Scientist: The target is a YCII-related domain-containing protein from Auriculariales.

Its sequence is: MSLPPVTNYLVVAYDVPDSKRPVHREEHLAGAKAAHDDGRLPVAGAMFDEGATKMIGSTMLFKAESLEAVRKIIESDPYYINGVWDKERITILPFFRGY

The starting antibody Fv, numbered sequentially along each chain, is: VH: QVQLQQSGAELVKPGASVKLSCKASGYLLGVDVMHWVKQRPGQGLEWIGEIELFFGKTNYNQIFEGKATLTVDKSSTTAYLQLSSLTSEDSAVYYCARGEVDGNAFEYWGQGTSVTVSS VL: DIVMTQSPSSLTVTAGEKVTMTCKSSQSLYDSDYNYYGLTWYQQIPGQPPKLLIYWADIRKSGVPDRFTGSGSGTDFTLTISSVQAEDLAVYYCQNGLEKPYTFGVGTKLELK

This is the structural model for those sequences.
């Protein structure tokens, strides 16, 4: 079985309870915008609870060379460094885009 | 970079209607909601309402219900504010604005459209 | 609706002075989902649209000079300019960002001698 090379990675990261997301949001968004403008982050956004009243995490789709490259990006993000994201609840998976 | 370009100034007669436009360009991280704000000379700022740019769901400040109608053309990313049954109280500058994810801090503003209602 | 009351209505000061203006809301602006206060400050220079200065009561927008500081809690909020500059001549508005309708104060006008 021959699968195409993986160049996209899906990241889902949940926030810790009572996170300081607002404090770090502008620095996080600046990095995300730079990556988006370079084509390295085609999709990024905040996840909400079911009522759409509280942000509970982030979802990102990266274009990258490897899973390890994405992990390094995630570990350098202000939300990771400053404990906005729960480090035990970050998922990084290879992703094949249908569209 | 995000830009909001509003239509030109309007001089209209009482009882008429006017439709103002706000064209969005550039990438925005966050919710696709456009807000409208009224500013009369010396009266400060009033939130008119908001419209979600893809599905067109609206929320109005109750004091503008019946006065203002918000619509969107999602293919051109243009939002519209229609004001009906114009009176002198409607003479103002009207801004469109977009915020970040929560939509309550208005980070990007159009240049404003002046509406003058005169007999 | 949440009523936003700003004071004073105007201030005339000398460049380099510290300026403090206040904003009071008729209800607490506490957002229990974020453990923060939904209070926003805008600067409006004559002939221009409002410009976002501070949100969540004390978070400075990127590019806003360090001399601008927001503070406060509950219903009482303060905007402080530690050393006023000529370019700070404007009207300053606070806004309820907690719940719709999003209401504004009538503004505080800052003038220099």
């Amino acid at each position: 079985m021959s699968l195409p090379p993986v160049t996209n990675y899906l990241v889902v990261a949940y926030d810790v309870p009572d996170s300081k997301r607002p404090v770090h949001r502008e620095e996080h968004l600046a990095g995300a915008k730079a990556a988006h403008d370079d084509g390295r982050l085609p999709v990024a956004g905040a996840m909400f609870d079911e009522g759409a009243t509280k942000m509970i995490g982030s979802t990102m789709l990266f274009k990258a060379e490897s899973l390890e490259a994405v992990r390094k990006i995630i570990e350098s993000d202000p939300y990771y460094i400053n404990g906005v994201w729960d480090k035990e609840r970050i998922t990084i998976l290879p992703f094949f885009r249908g569209y | 970079q995000v830009q909001l370009q509003q239509s030109g100034a309007e001089l209209v007669k009482p009882g008429a209607s006017v439709k103002l436009s706000c064209k969005a360009s550039g990438y925005l991280l966050g919710v696709d909601v456009m807000h409208w704000v009224k500013q009369r000379p010396g009266q400060g700022l009033e939130w008119i309402g908001e419209i979600e740019l893809f599905f067109g769901k609206t929320n109005y400040n109750q004091i503008f219900e019946g006065k203002a109608t918000l619509t969107v053309d999602k293919s051109s990313t243009t939002a519209y504010l229609q004001l009906s049954s114009l009176t002198s109280e409607d003479s103002a500058v009207y801004y469109c604005a977009r915020g970040e994810v929560d939509g309550n801090a208005f980070e990007y503003w159009g240049q404003g459209t002046s509406v003058t209602v005169s007999s | 609706d949440i009523v936003m009351t700003q004071s004073p209505s105007s201030l005339t000061v000398t460049a380099g002075e510290k300026v403090t203006m206040t904003c009071k809301s008729s209800q607490s602006l506490y957002d229990s989902d974020y453990n923060y206060y939904g209070l926003t400050w805008y600067q409006q220079i004559p002939g221009q649209p409002p410009k976002l200065l501070i949100y969540w009561a004390d978070i400075r927008k990127s590019g806003v000079p360090d001399r601008f500081t927001g503070s406060g809690s509950g219903t009482d909020f303060t905007l402080t300019i530690s050393s006023v500059q000529a370019e700070d001549l404007a009207v300053y508005y606070c806004q309820n960002g907690l719940e719709k309708p999003y209401t504004f104060g009538v503004g505080t006008k800052l003038e220099l001698k």

Colleague: All the structures and binding outcomes here are computed predictions, not measurements.

Scientist: Does heavy-chain E107F bring stronger binding than the starting design, our reference?

Colleague: No, predicted binding weakens. Glu107 in CDR-H3 has no steady target contact, and the mutant cannot be placed reliably, so the contacts offer no explanation.

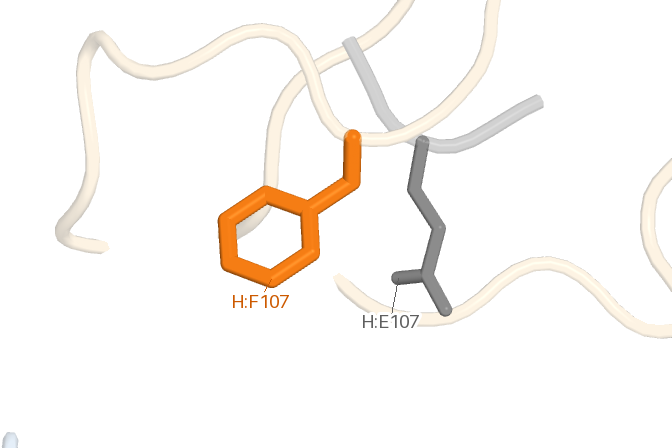
Heavy-chain E107F has no target residue close enough to draw; close-ups show old side chains gray, new ones orange and target residues blue. The close-ups each come from a single predicted structure, whose polar contacts are dashed; some don't hold up in repeat predictions, and the text doesn't count them.

Scientist: Would heavy-chain V101R with light-chain K61S be worth keeping?

Colleague: No, predicted binding declines, and the pose becomes uncertain. In the reference, Val101 in CDR-H3 rests against target Arg25 and Met55, and Lys61 in CDR-L2 forms a salt bridge with target Glu26. Putting a positive charge beside Arg25 could hurt, as could removing the bridge.

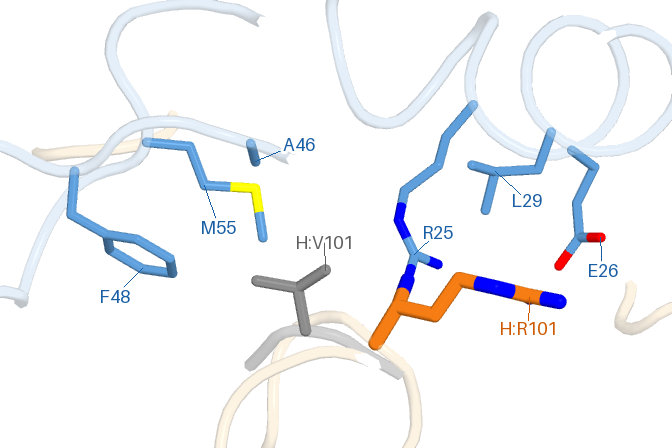
Heavy-chain V101R is shown with target residues including Arg25 and Met55.

Scientist: How does predicted affinity change with light-chain Y36M?

Colleague: It rises, and this design becomes the reference. Tyr36 in CDR-L1 lies against target Val23, whereas methionine meets Pro22 on the same helix. Light-chain Ile59 now reaches Val23, and Ser62 meets target Glu26. A flexible, nonpolar side chain may let the helix settle better, although heavy-chain Glu100 loses its salt bridge to target Arg25 and light-chain Tyr34 stops packing against target Met55.

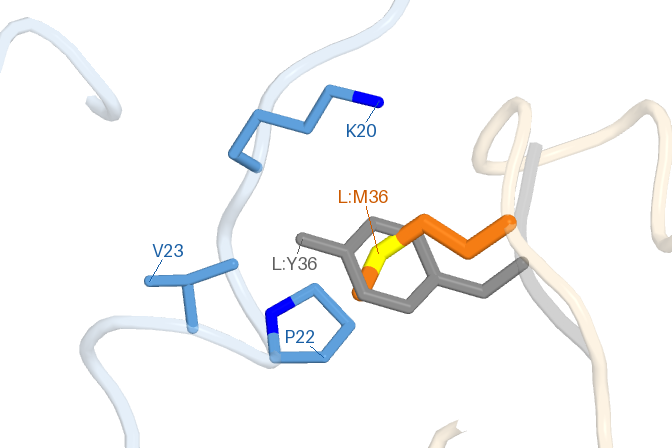
Light-chain Y36M is shown with target Lys20, Pro22 and Val23.

Scientist: Do light-chain Y55G and S62Y give the target a stronger partner?

Colleague: No, a predicted equivalent, so the reference stays. Framework Tyr55 only grazes target Pro22 and Glu26, and glycine makes no steady contact. Tyr62 in CDR-L2 loses serine's packing against Glu26 but keeps the backbone hydrogen bond, which needs no particular side chain.

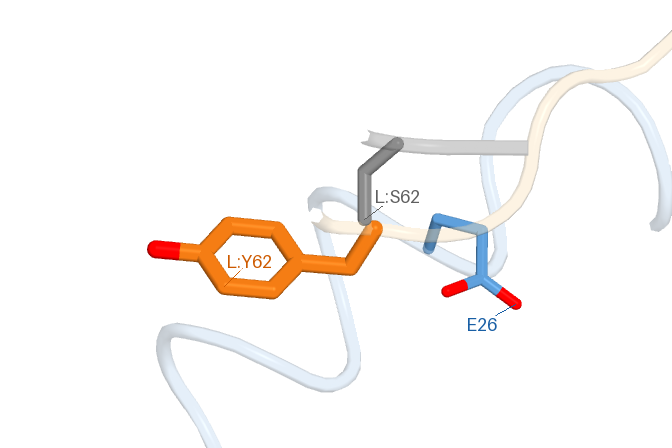
Light-chain S62Y is shown with target Glu26.

Scientist: Do heavy-chain L29Y and Y108Q strengthen binding?

Colleague: No, predicted binding roughly matches the reference, which we retain. Leucine and tyrosine at this CDR-H1 position both lie against the target's own Leu29, and neither residue at CDR-H3 position 108 makes steady contact. Heavy-chain Val31 and Val101 gain packing against target Phe48, while the light chain loses contacts with target Pro22, Glu26 and Met55. These changes may offset each other.

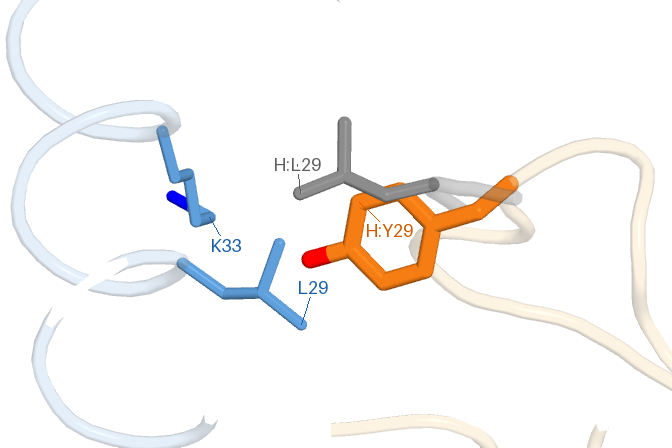
Heavy-chain L29Y is shown with target Leu29 and Lys33.

Scientist: If we adopt heavy-chain E100Y, is it worth keeping?

Colleague: No, predicted binding declines. Glu100 in CDR-H3 makes a backbone hydrogen bond with target Arg25. Tyrosine packs against target Arg25 and Leu29 and hydrogen-bonds to Glu26, but the pose shifts, pulling light-chain Met36 and Ile59 off target Pro22. The ring may be too bulky, or the negative charge near Arg25 may be missed.

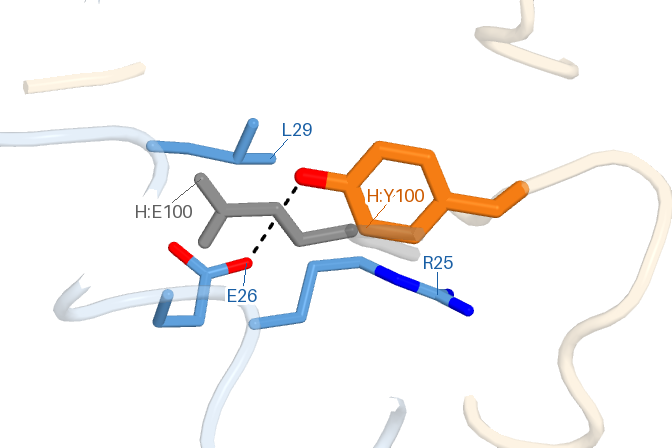
Heavy-chain E100Y is shown with target Arg25, Glu26 and Leu29, the old binder overlaid on the new pose.

Scientist: Describe the change in predicted affinity from heavy-chain Y108L.

Colleague: It falls. Neither side chain holds a steady target contact, and heavy-chain Glu100 even regains its salt bridge to target Arg25. The contacts leave this decline unexplained.

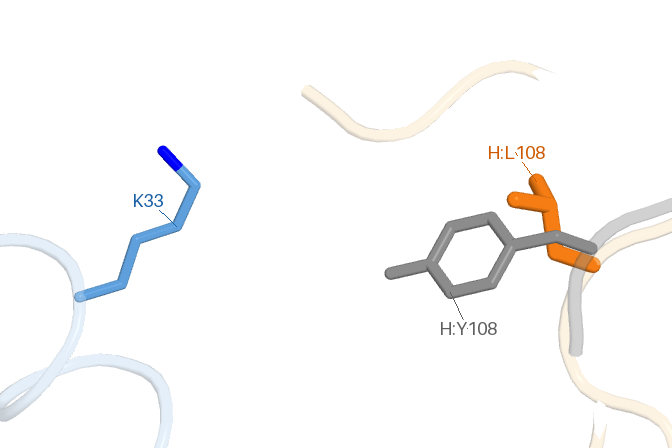
Heavy-chain Y108L is shown with target Lys33.

Scientist: Can you check whether light-chain Y55F with W56Q makes a stronger partner?

Colleague: It makes a far weaker one in the prediction, with no dependable pose. Trp56 in CDR-L2 lies against target Pro22, and aromatic rings pair well with proline. Since Tyr55 only brushes the target and gives way to glycine in an earlier design, I suspect the loss of tryptophan, though it is not tested alone.

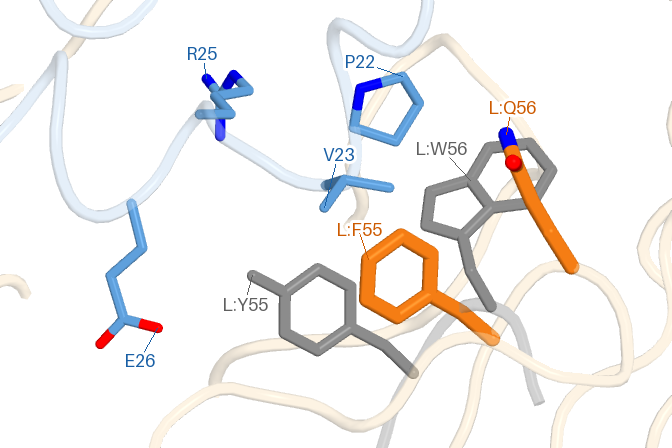
Light-chain Y55F and W56Q are shown with target Pro22, Val23, Arg25 and Glu26.

Scientist: Do heavy-chain G103D and light-chain D33Y bring stronger binding?

Colleague: Yes, stronger binding is predicted, and both carry into the new reference. Gly103 in CDR-H3 has no steady contact, but aspartate forms a salt bridge with target Arg25, and neighboring Asp102 gains one too. In CDR-L1, Tyr33 packs against target Lys54 as aspartate does. It trades a backbone hydrogen bond with Lys54 for a bond to the backbone of target Met55, which light-chain Tyr34 gives up. Pairing acids with the arginine plausibly helps, but either mutation could contribute.

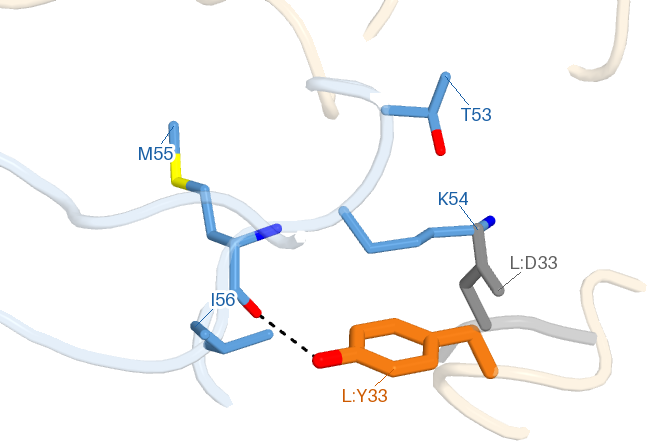
Light-chain D33Y is shown with target Thr53, Lys54, Met55 and Ile56.

Scientist: Would heavy-chain E100D with light-chain Y33R be worth adopting?

Colleague: No, predicted binding declines. Asp100 packs against target Arg25, which Glu100 now only skims, but heavy-chain Asp102 loses its bridge to that arginine. Arg33 packs against target Thr53 and Lys54 and bonds to the backbone of Thr53 instead of Met55. Light-chain Ile59 also leaves target Pro22. Those losses, or a positive charge beside Lys54, could be responsible.

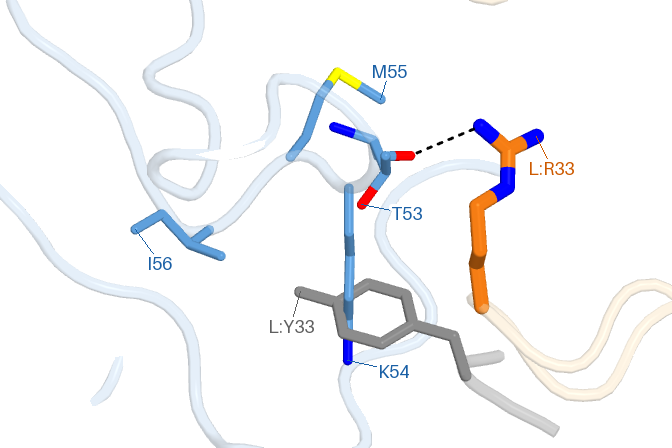
Light-chain Y33R is shown with target Thr53, Lys54, Met55 and Ile56.

Scientist: What happens to predicted affinity with heavy-chain V31Y and light-chain I59L?

Colleague: It rises, and both mutations join the reference. Val31 in CDR-H1 grazes target Phe48, while tyrosine has no steady contact. Leu59 in CDR-L2 covers target Pro22 and Val23, just as isoleucine does. Elsewhere, heavy-chain Asp102 gains packing against target Arg25, and light-chain Tyr34 against target Arg21. The fit may be subtly better, but the contacts single out neither mutation.

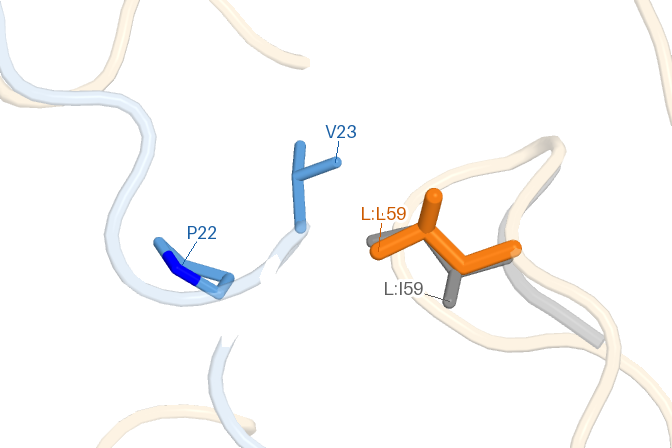
Light-chain I59L is shown with target Pro22 and Val23.

Scientist: On this reference, does heavy-chain E107F give the target a stronger partner?

Colleague: No, a weaker one is predicted. Glutamate still has no steady contact, and phenylalanine just brushes target Glu26. Two salt bridges disappear: heavy-chain Asp103 to target Arg25, and light-chain Lys61 to Glu26. With the same outcome in two backgrounds, Glu107 may support the interface indirectly.

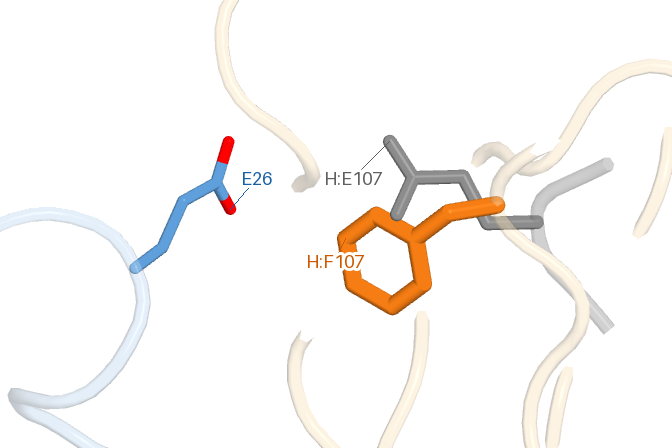
Heavy-chain E107F is shown with target Glu26.

Scientist: Do light-chain Y34G and Y55K strengthen binding?

Colleague: No, predicted binding weakens sharply, and no reliable pose emerges. Tyr34 in CDR-L1 packs against target Arg21 and Pro22 and makes a backbone hydrogen bond with Lys20. Glycine removes the ring and may loosen the loop. Lys55 adds a positive charge where tyrosine only lightly meets target Pro22 and Glu26, and it may share the blame.

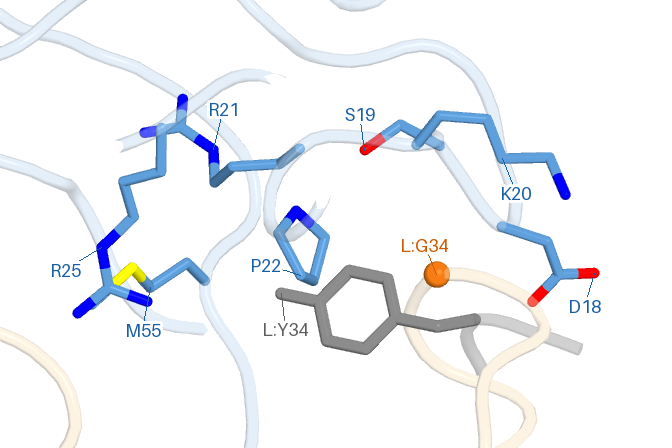
Light-chain Y34G is shown with target residues including Lys20, Arg21 and Pro22.

Scientist: Is heavy-chain E100Y worth keeping in the present background?

Colleague: No, predicted binding declines again. Glu100 now packs against target Arg25, and tyrosine exchanges that for target Leu29. Across the variants, glutamate appears to suit this position beside the arginine best.

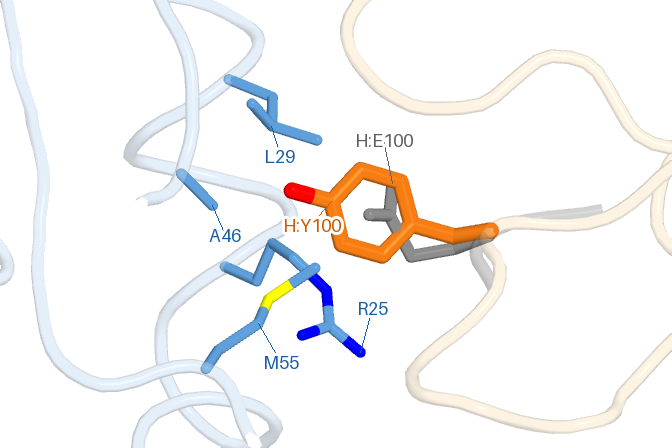
Heavy-chain E100Y is shown with target Arg25, Leu29, Ala46 and Met55.

Scientist: Describe the change in predicted affinity from light-chain L59V.

Colleague: It falls, so Leu59 stays. Valine keeps target Val23 but loses Pro22, and is probably too short to span both as leucine and isoleucine can. Heavy-chain Glu100 also loses its packing against target Arg25, and Asp103 its salt bridge.

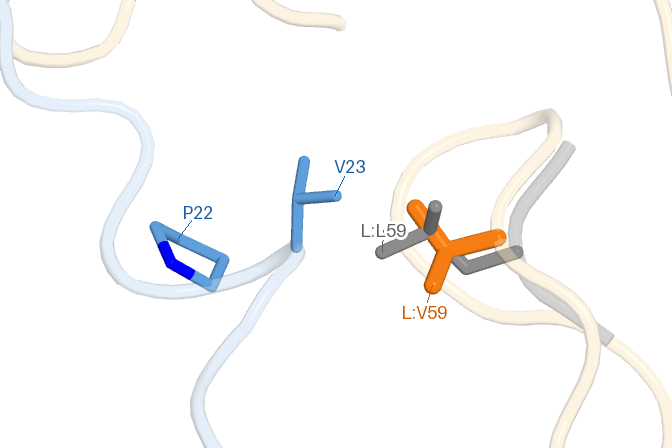
Light-chain L59V is shown with target Pro22 and Val23.

Scientist: Which design is best overall?

Colleague: The one carrying heavy-chain V31Y and G103D with light-chain D33Y, Y36M and I59L. Its predicted binding is far better than the starting design's, with moderate confidence in the modelled interface.

Its sequence is: VH: QVQLQQSGAELVKPGASVKLSCKASGYLLGYDVMHWVKQRPGQGLEWIGEIELFFGKTNYNQIFEGKATLTVDKSSTTAYLQLSSLTSEDSAVYYCARGEVDDNAFEYWGQGTSVTVSS VL: DIVMTQSPSSLTVTAGEKVTMTCKSSQSLYDSYYNMYGLTWYQQIPGQPPKLLIYWADLRKSGVPDRFTGSGSGTDFTLTISSVQAEDLAVYYCQNGLEKPYTFGVGTKLELK

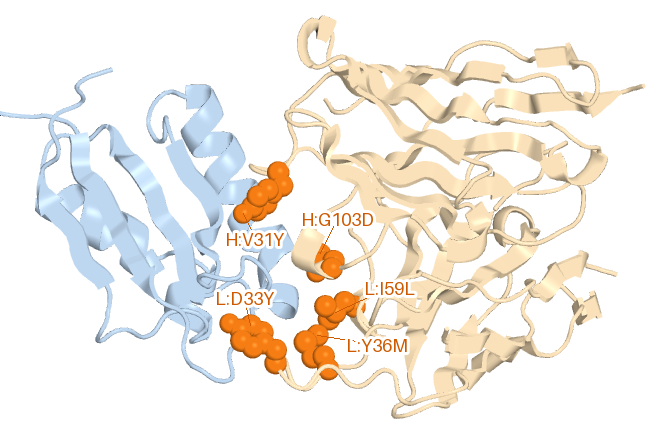
The final complex shows the target in pale blue and the binder in pale orange, with side chains that differ from the start as orange spheres.

Scientist: What does this target want from a binder?

Colleague: The predictions favor aromatic and nonpolar cover around target Pro22 and Val23: rings at light-chain 34 and 56, methionine at 36, and a side chain of leucine's reach at 59. They favor acids around target Arg25, with heavy-chain Asp102 and Asp103 forming salt bridges and Glu100 alongside. Light-chain Lys61 complements target Glu26, while light-chain Tyr33 lies against target Lys54 and bonds to the Met55 backbone.

They disfavor tyrosine at heavy-chain 100, valine at light-chain 59, and both heavy-chain E107F and Y108L, even though those two positions lack steady target contact. With less certainty, because the mutations come in pairs, they also argue against removing the rings beside target Pro22 or placing arginine next to target Arg25 or Lys54.